Engineer: The target is a KH domain-containing protein from Cyanophyceae: MPDYATLTRLLIEPLVEDPASLHIDLEATCGGGRIWVRVSFDNQDKGRVFGRGGRTLTAIRQILISSALMVGQRLNVEVHNPMARPDHPSRRGDWA

The starting binder is a nanobody, numbered sequentially along its chain: EVQLVESGGGLVQAGGSLRLSCVASGITISNKFMAWYRQPPGNERDWVATIVRGYTFYADSVKGRFTVSRDNAKNTLYLQMNSLEPEDTATYYCWDARNDIWGQGTLVTVSS

Predicted complex (target, then binder):
Amino acid sequence: MPDYATLTRLLIEPLVEDPASLHIDLEATCGGGRIWVRVSFDNQDKGRVFGRGGRTLTAIRQILISSALMVGQRLNVEVHNPMARPDHPSRRGDWA
Amino acid sequence: EVQLVESGGGLVQAGGSLRLSCVASGITISNKFMAWYRQPPGNERDWVATIVRGYTFYADSVKGRFTVSRDNAKNTLYLQMNSLEPEDTATYYCWDARNDIWGQGTLVTVSS
């Protein structure tokens, strides 16, 4: 299995101001046939990571998906809380 | 003042080769996330190849035929295109992902 966490970091780290803010989580489902790559980073970097019209993130997705297909896996990339502010009450704990 | 300038396009017969160049100014491209895209006539811009640090990635349609590389001393990105097919006819663009900067493009026409 490709090291998707390392590959995702390689692709996104050049786009963020502080590498320590980049968090990557992997989940495998469907007996390992489907890989979920979940990414979070500082909101200040949203524009650079997504790019105009989402073009940059689309390019990153294409690379990751192509790498997974070479070993018979399906891959999804999800960006967690790209719009969340540190003090925004967005979880179950907000309430009720 | 970041600028990318492509060159090396032209008319080539099927089976032939070309090398495209992209000279950067205003930025240093070493280790950066750089890519080549192409836009066939009347179509959308398609991803071709990416280089990040020493790692390279290719669209399935060009794997084994195209090679992306860079020369850090010349601040230049290259695309070596071998075994060209008429379907490779397009305007080729280099792209700096971090700044979302494109070059002007260079036209490649592959005739049968």

What does the site look like?

Analyst: It is mostly helical. The target presents a hydrophobic patch of Leu7, Leu10, Leu11, Leu15, Ile60 and Ile63, with charged residues including Glu17, Arg48 and Arg55 nearby. The starting nanobody meets the patch with side chains such as Phe33, Trp47, Val52 and Phe57, while its CDR3 reaches the charged residues. All structures and outcomes here are predicted by models, with no experimental test behind them.

Engineer: The first round is V52P, in CDR2. What happens?

Analyst: It ranks worse than the starting design. The binder's Val52 packs against the target's Leu10, whereas the proline variant has no reliable pose. Proline restricts the backbone and removes an amide hydrogen, which may disturb the shape of CDR2.

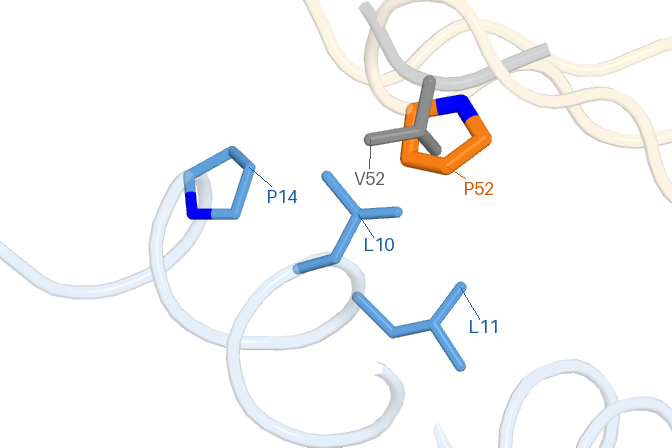
V52P near the target's Leu10, Leu11 and Pro14, with the old side chain in gray, the new one in orange and target residues in blue. These views use one predicted model apiece and draw its polar contacts as dashes; the description keeps to bonds found in a majority of the models.

Engineer: What about R98Y, in CDR3?

Analyst: Predicted affinity increases, and this becomes the current lead. Arg98 forms a salt bridge with the target's Glu17 and a hydrogen bond to its Pro14 backbone, but also puts positive charge beside its Arg48. Tyrosine gives up both polar links and keeps the packing on Leu15 and Arg48. Relief of charge repulsion, together with a ring suited to those neighbors, probably outweighs the loss.

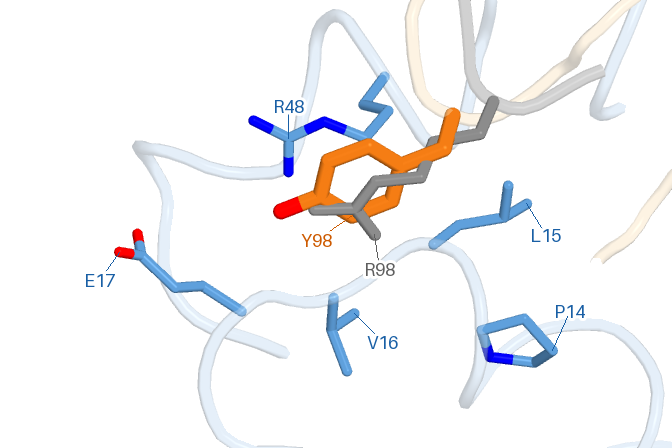
R98Y beside the target's Pro14, Leu15, Glu17 and Arg48.

Engineer: Then Y98F takes the hydroxyl off that ring.

Analyst: The modelled interface deteriorates. Phenylalanine packs on the same target residues, Leu15 and Arg48, and the binder's Phe57 even gains contact with the target's Leu10. The contacts don't explain the drop, though a hydroxyl may suit this partly polar spot.

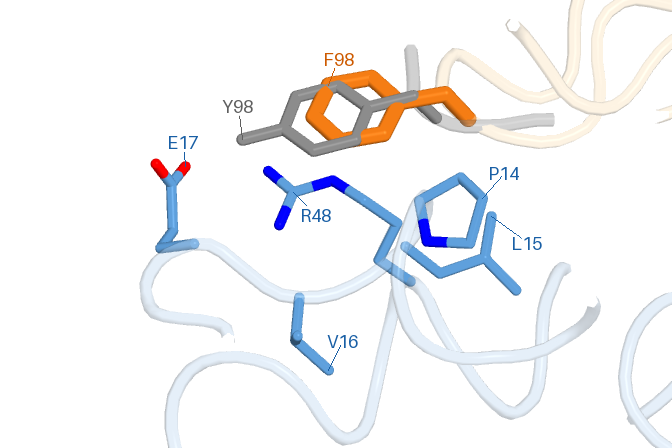
Y98F with the target's Leu15, Glu17 and Arg48.

Engineer: How does D100Y fare, further along CDR3?

Analyst: It ranks far worse. In the current lead, Asp100 forms a salt bridge with the target's Arg52, having paired with its Arg55 in the starting design. The tyrosine variant cannot be placed with confidence. Trading a small acid for a bulky neutral ring likely sacrifices attraction to this arginine-rich surface.

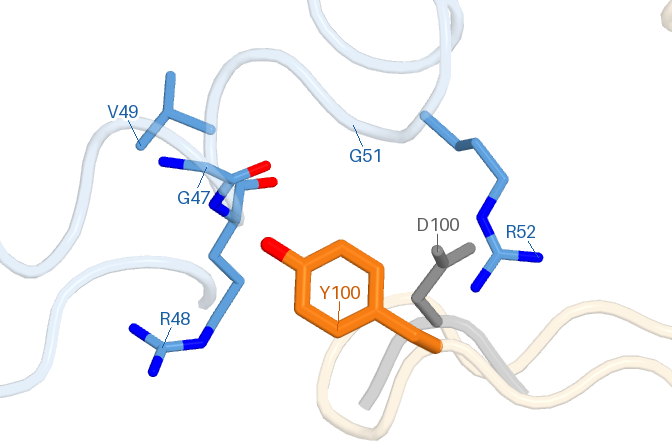
D100Y laid onto the earlier design's pose, near the target's Gly47, Arg48 and Arg52.

Engineer: And Y98K?

Analyst: The predicted effect is negative. Tyr98 rests on the target's Leu15 and Arg48, but with lysine the binding position is uncertain. A plausible cause is that lysine removes the ring and brings positive charge back beside Arg48.

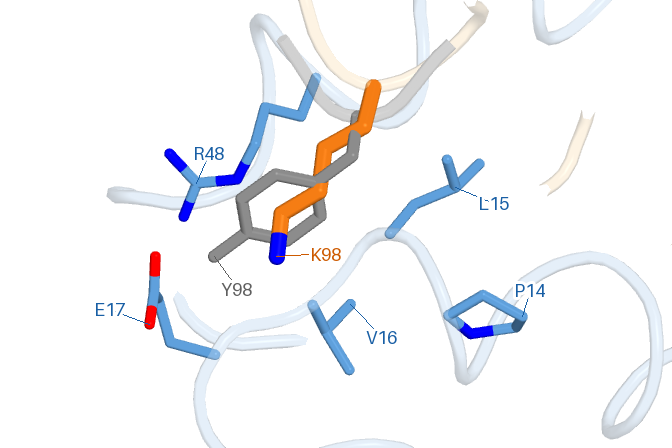
Y98K near the target's Leu15, Glu17 and Arg48.

Engineer: What does A97L do, one position earlier in the loop?

Analyst: It is expected to reduce affinity. The binder's Ala97 only grazes the target's Leu15 and Arg48, and leucine yields no dependable model of the complex. A light contact need not mean there is space to fill, and the larger side chain may crowd the interface or reshape CDR3.

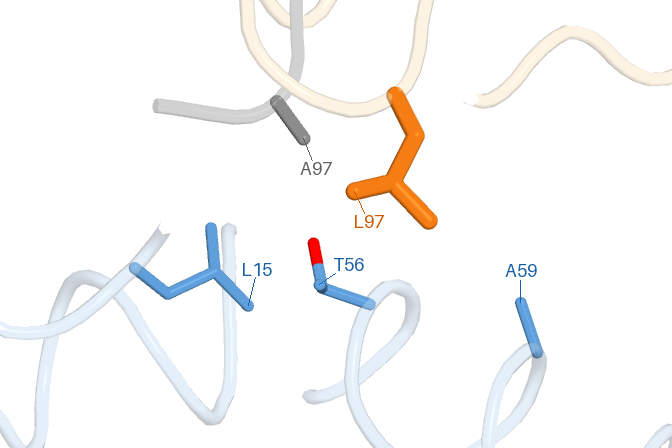
A97L alongside the target's Leu15, Thr56 and Ala59.

Engineer: Back in CDR2, what comes of V52F?

Analyst: Predicted affinity decreases sharply. Valine's packing on the target's Leu10 gives way to an unresolved binding arrangement. Phenylalanine is hydrophobic too, so the likely difficulty is fitting a large, rigid ring against the helix.

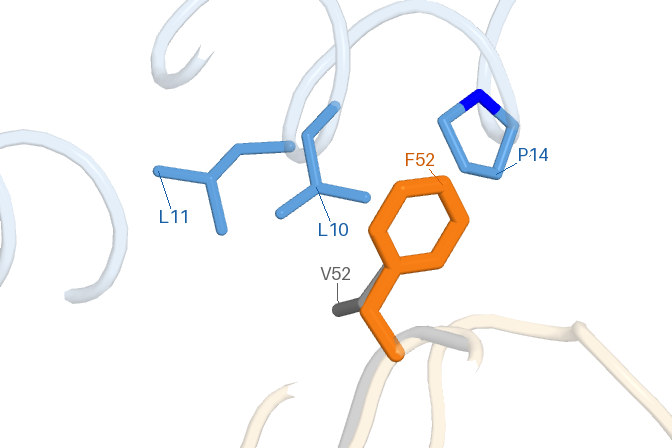
V52F overlaid on the earlier design's pose, with the target's Leu10, Leu11 and Pro14.

Engineer: How does Y98Q compare with the current lead?

Analyst: It ranks worse. Tyrosine's contacts with the target's Leu15 and Arg48 have no trustworthy counterpart in the glutamine model. Glutamine is polar and neutral, so avoiding positive charge seems insufficient. With phenylalanine and lysine also behind tyrosine, the ring and its hydroxyl both appear to matter.

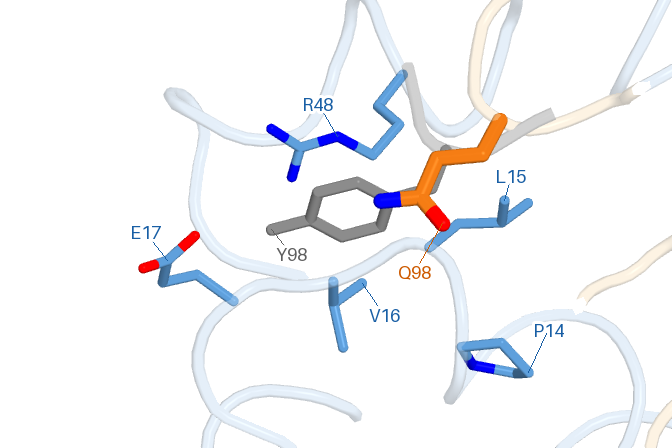
Y98Q next to the target's Pro14, Leu15 and Arg48.

Engineer: V52L adds a single carbon. What is the result?

Analyst: The modelled interface deteriorates severely. Where valine sits on the target's Leu10, leucine leaves the pose in doubt. It reaches further and branches further from the backbone. Taken with proline and phenylalanine, this suggests that the position needs valine's compact shape as well as its hydrophobicity.

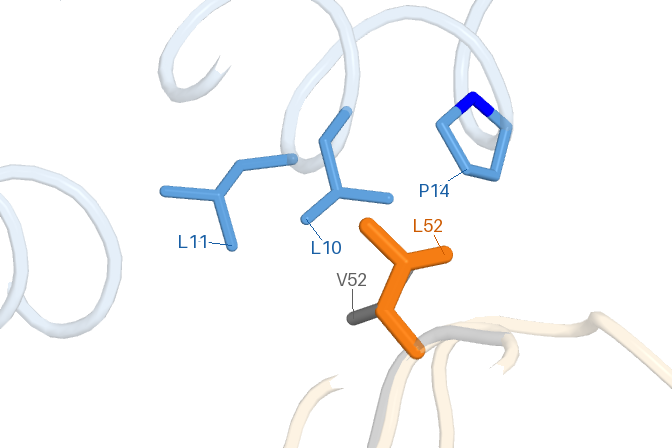
V52L superimposed on the earlier design's pose, beside the target's Leu10, Leu11 and Pro14.

Engineer: What about F33I, in CDR1?

Analyst: The predicted effect is strongly negative. Phe33 packs on the target's Leu11, Leu15 and Ile60, bridging separate helices, and no convincing pose emerges with isoleucine. The shorter, branched side chain probably cannot span the surface that the flat ring covers.

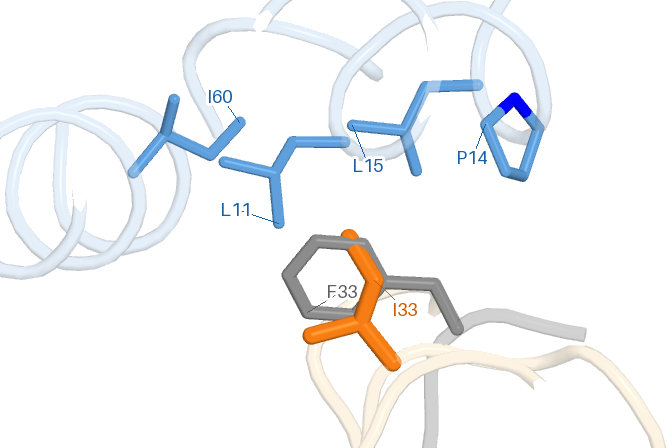
F33I among the target's Leu11, Pro14, Leu15 and Ile60.

Engineer: And F57M, in CDR2?

Analyst: Predicted affinity decreases. The binder's Phe57 lies against the target's Leu7, Leu11 and Ile63, while the methionine variant's placement is unreliable. Methionine is nonpolar but flexible, and may offer this patch a less well-defined surface than a ring does.

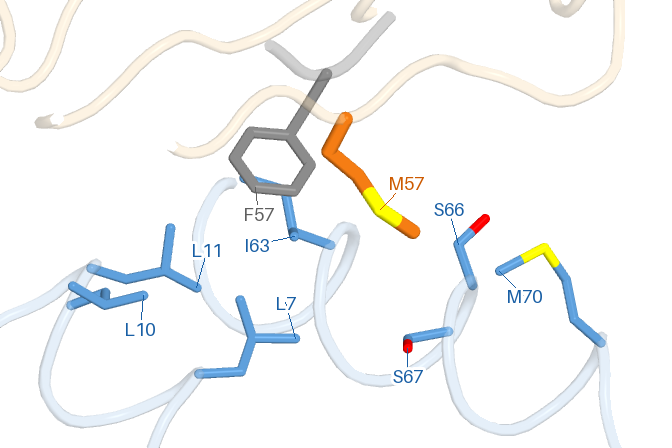
F57M with the target's Leu7, Leu10, Leu11 and Ile63.

Engineer: D100E lengthens the acid in CDR3. How does that round go?

Analyst: The modelled interface improves greatly, making this the current lead, with Tyr98 retained. Aspartate's salt bridge to the target's Arg52 is replaced by glutamate packing on its Arg48. Elsewhere, the binder's Tyr37 gains a hydrogen bond to the backbone of the target's Arg55, the binder's Arg45 packs on that same arginine, and Phe57 reaches the target's Leu10. The extra methylene may let the nanobody settle more fully while keeping negative charge near the arginines.

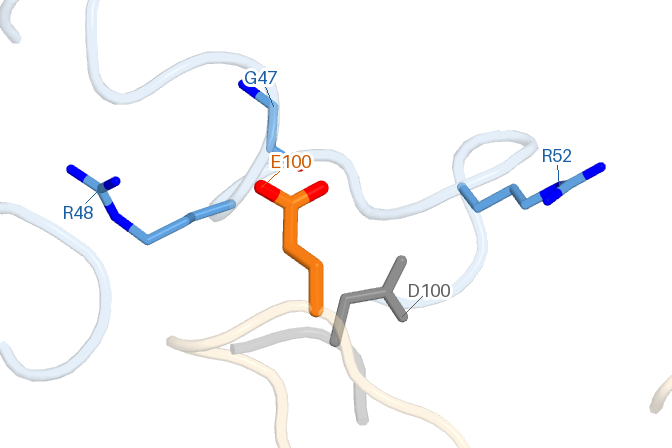
D100E near the target's Gly47, Arg48 and Arg52.

Engineer: What happens with T50F, in CDR2?

Analyst: Predicted affinity is essentially unchanged, so threonine stays. Thr50 just brushes the target's Ile63, whereas phenylalanine packs on both Ala59 and Ile63. The binder's Phe33 also gains the target's Pro14, and Glu100 forms a hydrogen bond to the target's Arg48 backbone, but Tyr37 loses its bond to the target's Arg55. The gains and the loss may offset each other.

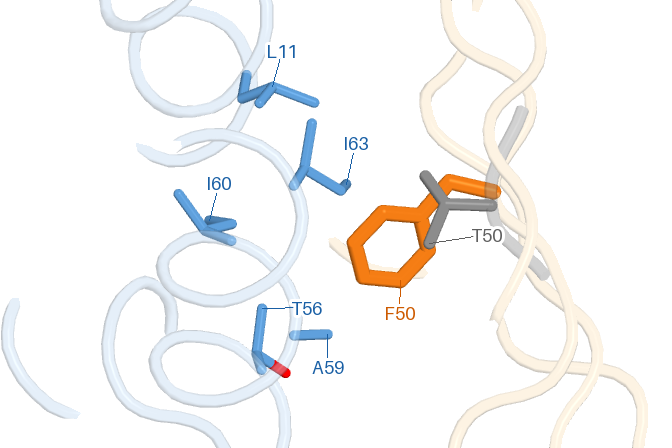
T50F facing the target's Ala59, Ile60 and Ile63.

Engineer: And E100M?

Analyst: This substitution is expected to reduce affinity substantially. Glu100 packs on the target's Arg48, but methionine gives no credible pose despite its similar reach. Since neutral tyrosine also fares badly here, negative charge probably matters, even though glutamate shows no direct salt bridge.

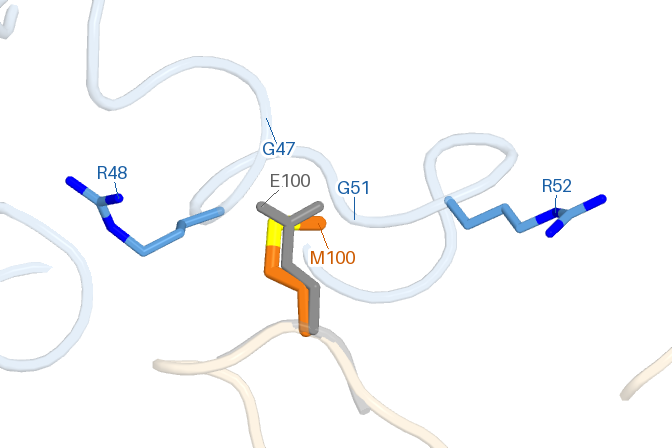
E100M placed on the earlier design's pose, near the target's Gly47, Arg48 and Arg52.

Engineer: What does Y55H do in the binder's CDR2?

Analyst: It ranks about level with the current lead and is not carried forward. Histidine packs on the target's Leu10 just as tyrosine does, so a smaller, more polar ring seems adequate for this contact.

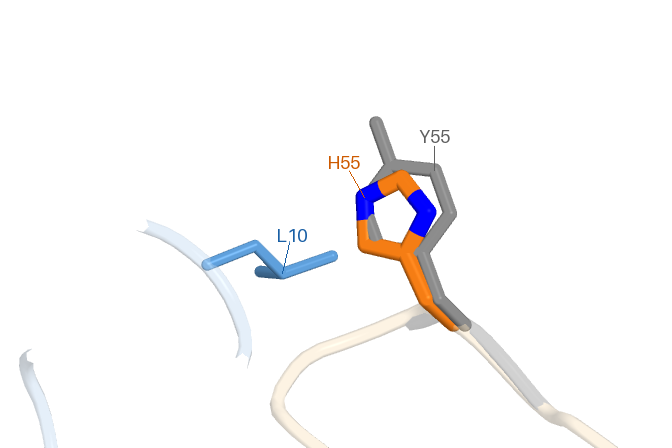
Y55H against the target's Leu10.

Engineer: And Y55E, which puts an acid there?

Analyst: The predicted effect is neutral, and tyrosine remains. Glutamate also keeps the contact with the target's Leu10, presumably through its methylene groups. Tolerance of both histidine and glutamate suggests a partly exposed position with little need for a particular side chain.

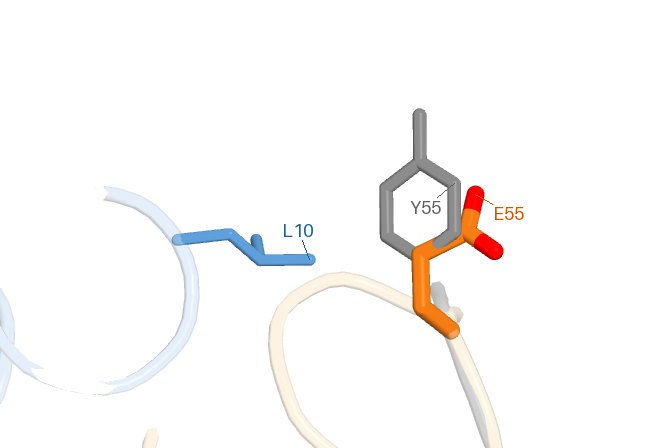
Y55E beside the target's Leu10.

Engineer: How about W95T, at the base of CDR3?

Analyst: It is expected to enhance affinity and becomes the current lead. In the preceding lead, Trp95 forms a hydrogen bond to the target's Thr56, whereas threonine has no persistent contact with the target. The contacts alone don't account for the gain. Removing the bulky indole may allow the surrounding residues to fit more comfortably.

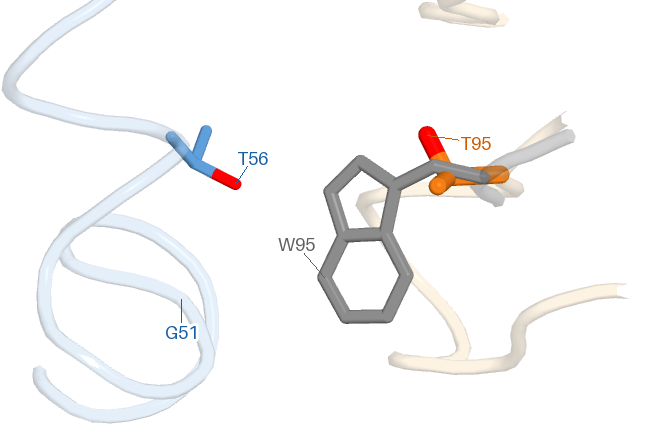
W95T near the target's Gly51 and Thr56.

Engineer: Which design comes out best overall?

Analyst: The one carrying R98Y, D100E and W95T. It ranks far better than the start, and its interface is predicted with confidence. Its sequence is: EVQLVESGGGLVQAGGSLRLSCVASGITISNKFMAWYRQPPGNERDWVATIVRGYTFYADSVKGRFTVSRDNAKNTLYLQMNSLEPEDTATYYCTDAYNEIWGQGTLVTVSS

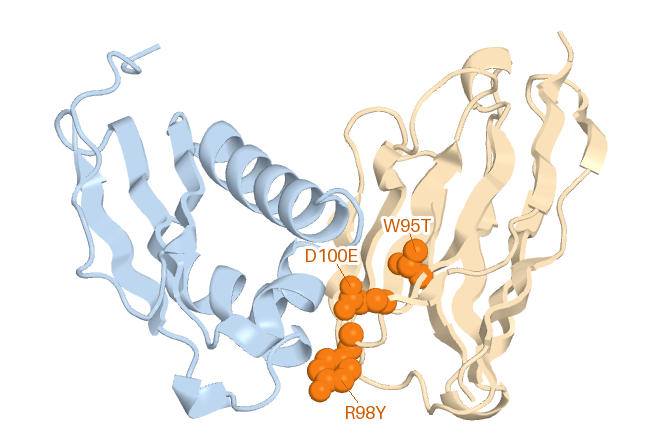
The whole final complex, with the target in pale blue, the binder in pale orange and the side chains that differ from the start as orange spheres.

Engineer: So what does this target want from a binder?

Analyst: The predictions favor well-fitted hydrophobic side chains over the helical patch. The binder's Phe33 covers the target's Leu11, Leu15, Thr56 and Ile60, Phe57 covers its Leu7, Leu10, Leu11 and Ile63, and compact Val52 meets its Leu10. The framework contributes too, with Trp47 on the target's Ala59, Gln62 and Ile63, and Tyr37, Arg45 and Trp102 around its Arg55, although no substitution probes those positions.

Near the target's Arg48, the models prefer tyrosine at binder position 98 and an acid at 100, with glutamate well ahead of aspartate. They also prefer small threonine to tryptophan at 95. Binder positions 50 and 55 tolerate the alternatives tried, with no predicted benefit.

The predictions argue against positive charge at binder position 98, neutral replacements at 100, extra bulk at 52 or 97, proline at 52, and giving up the rings at 33 and 57. Across the site, they favor matching shape and local charge over simply adding contacts.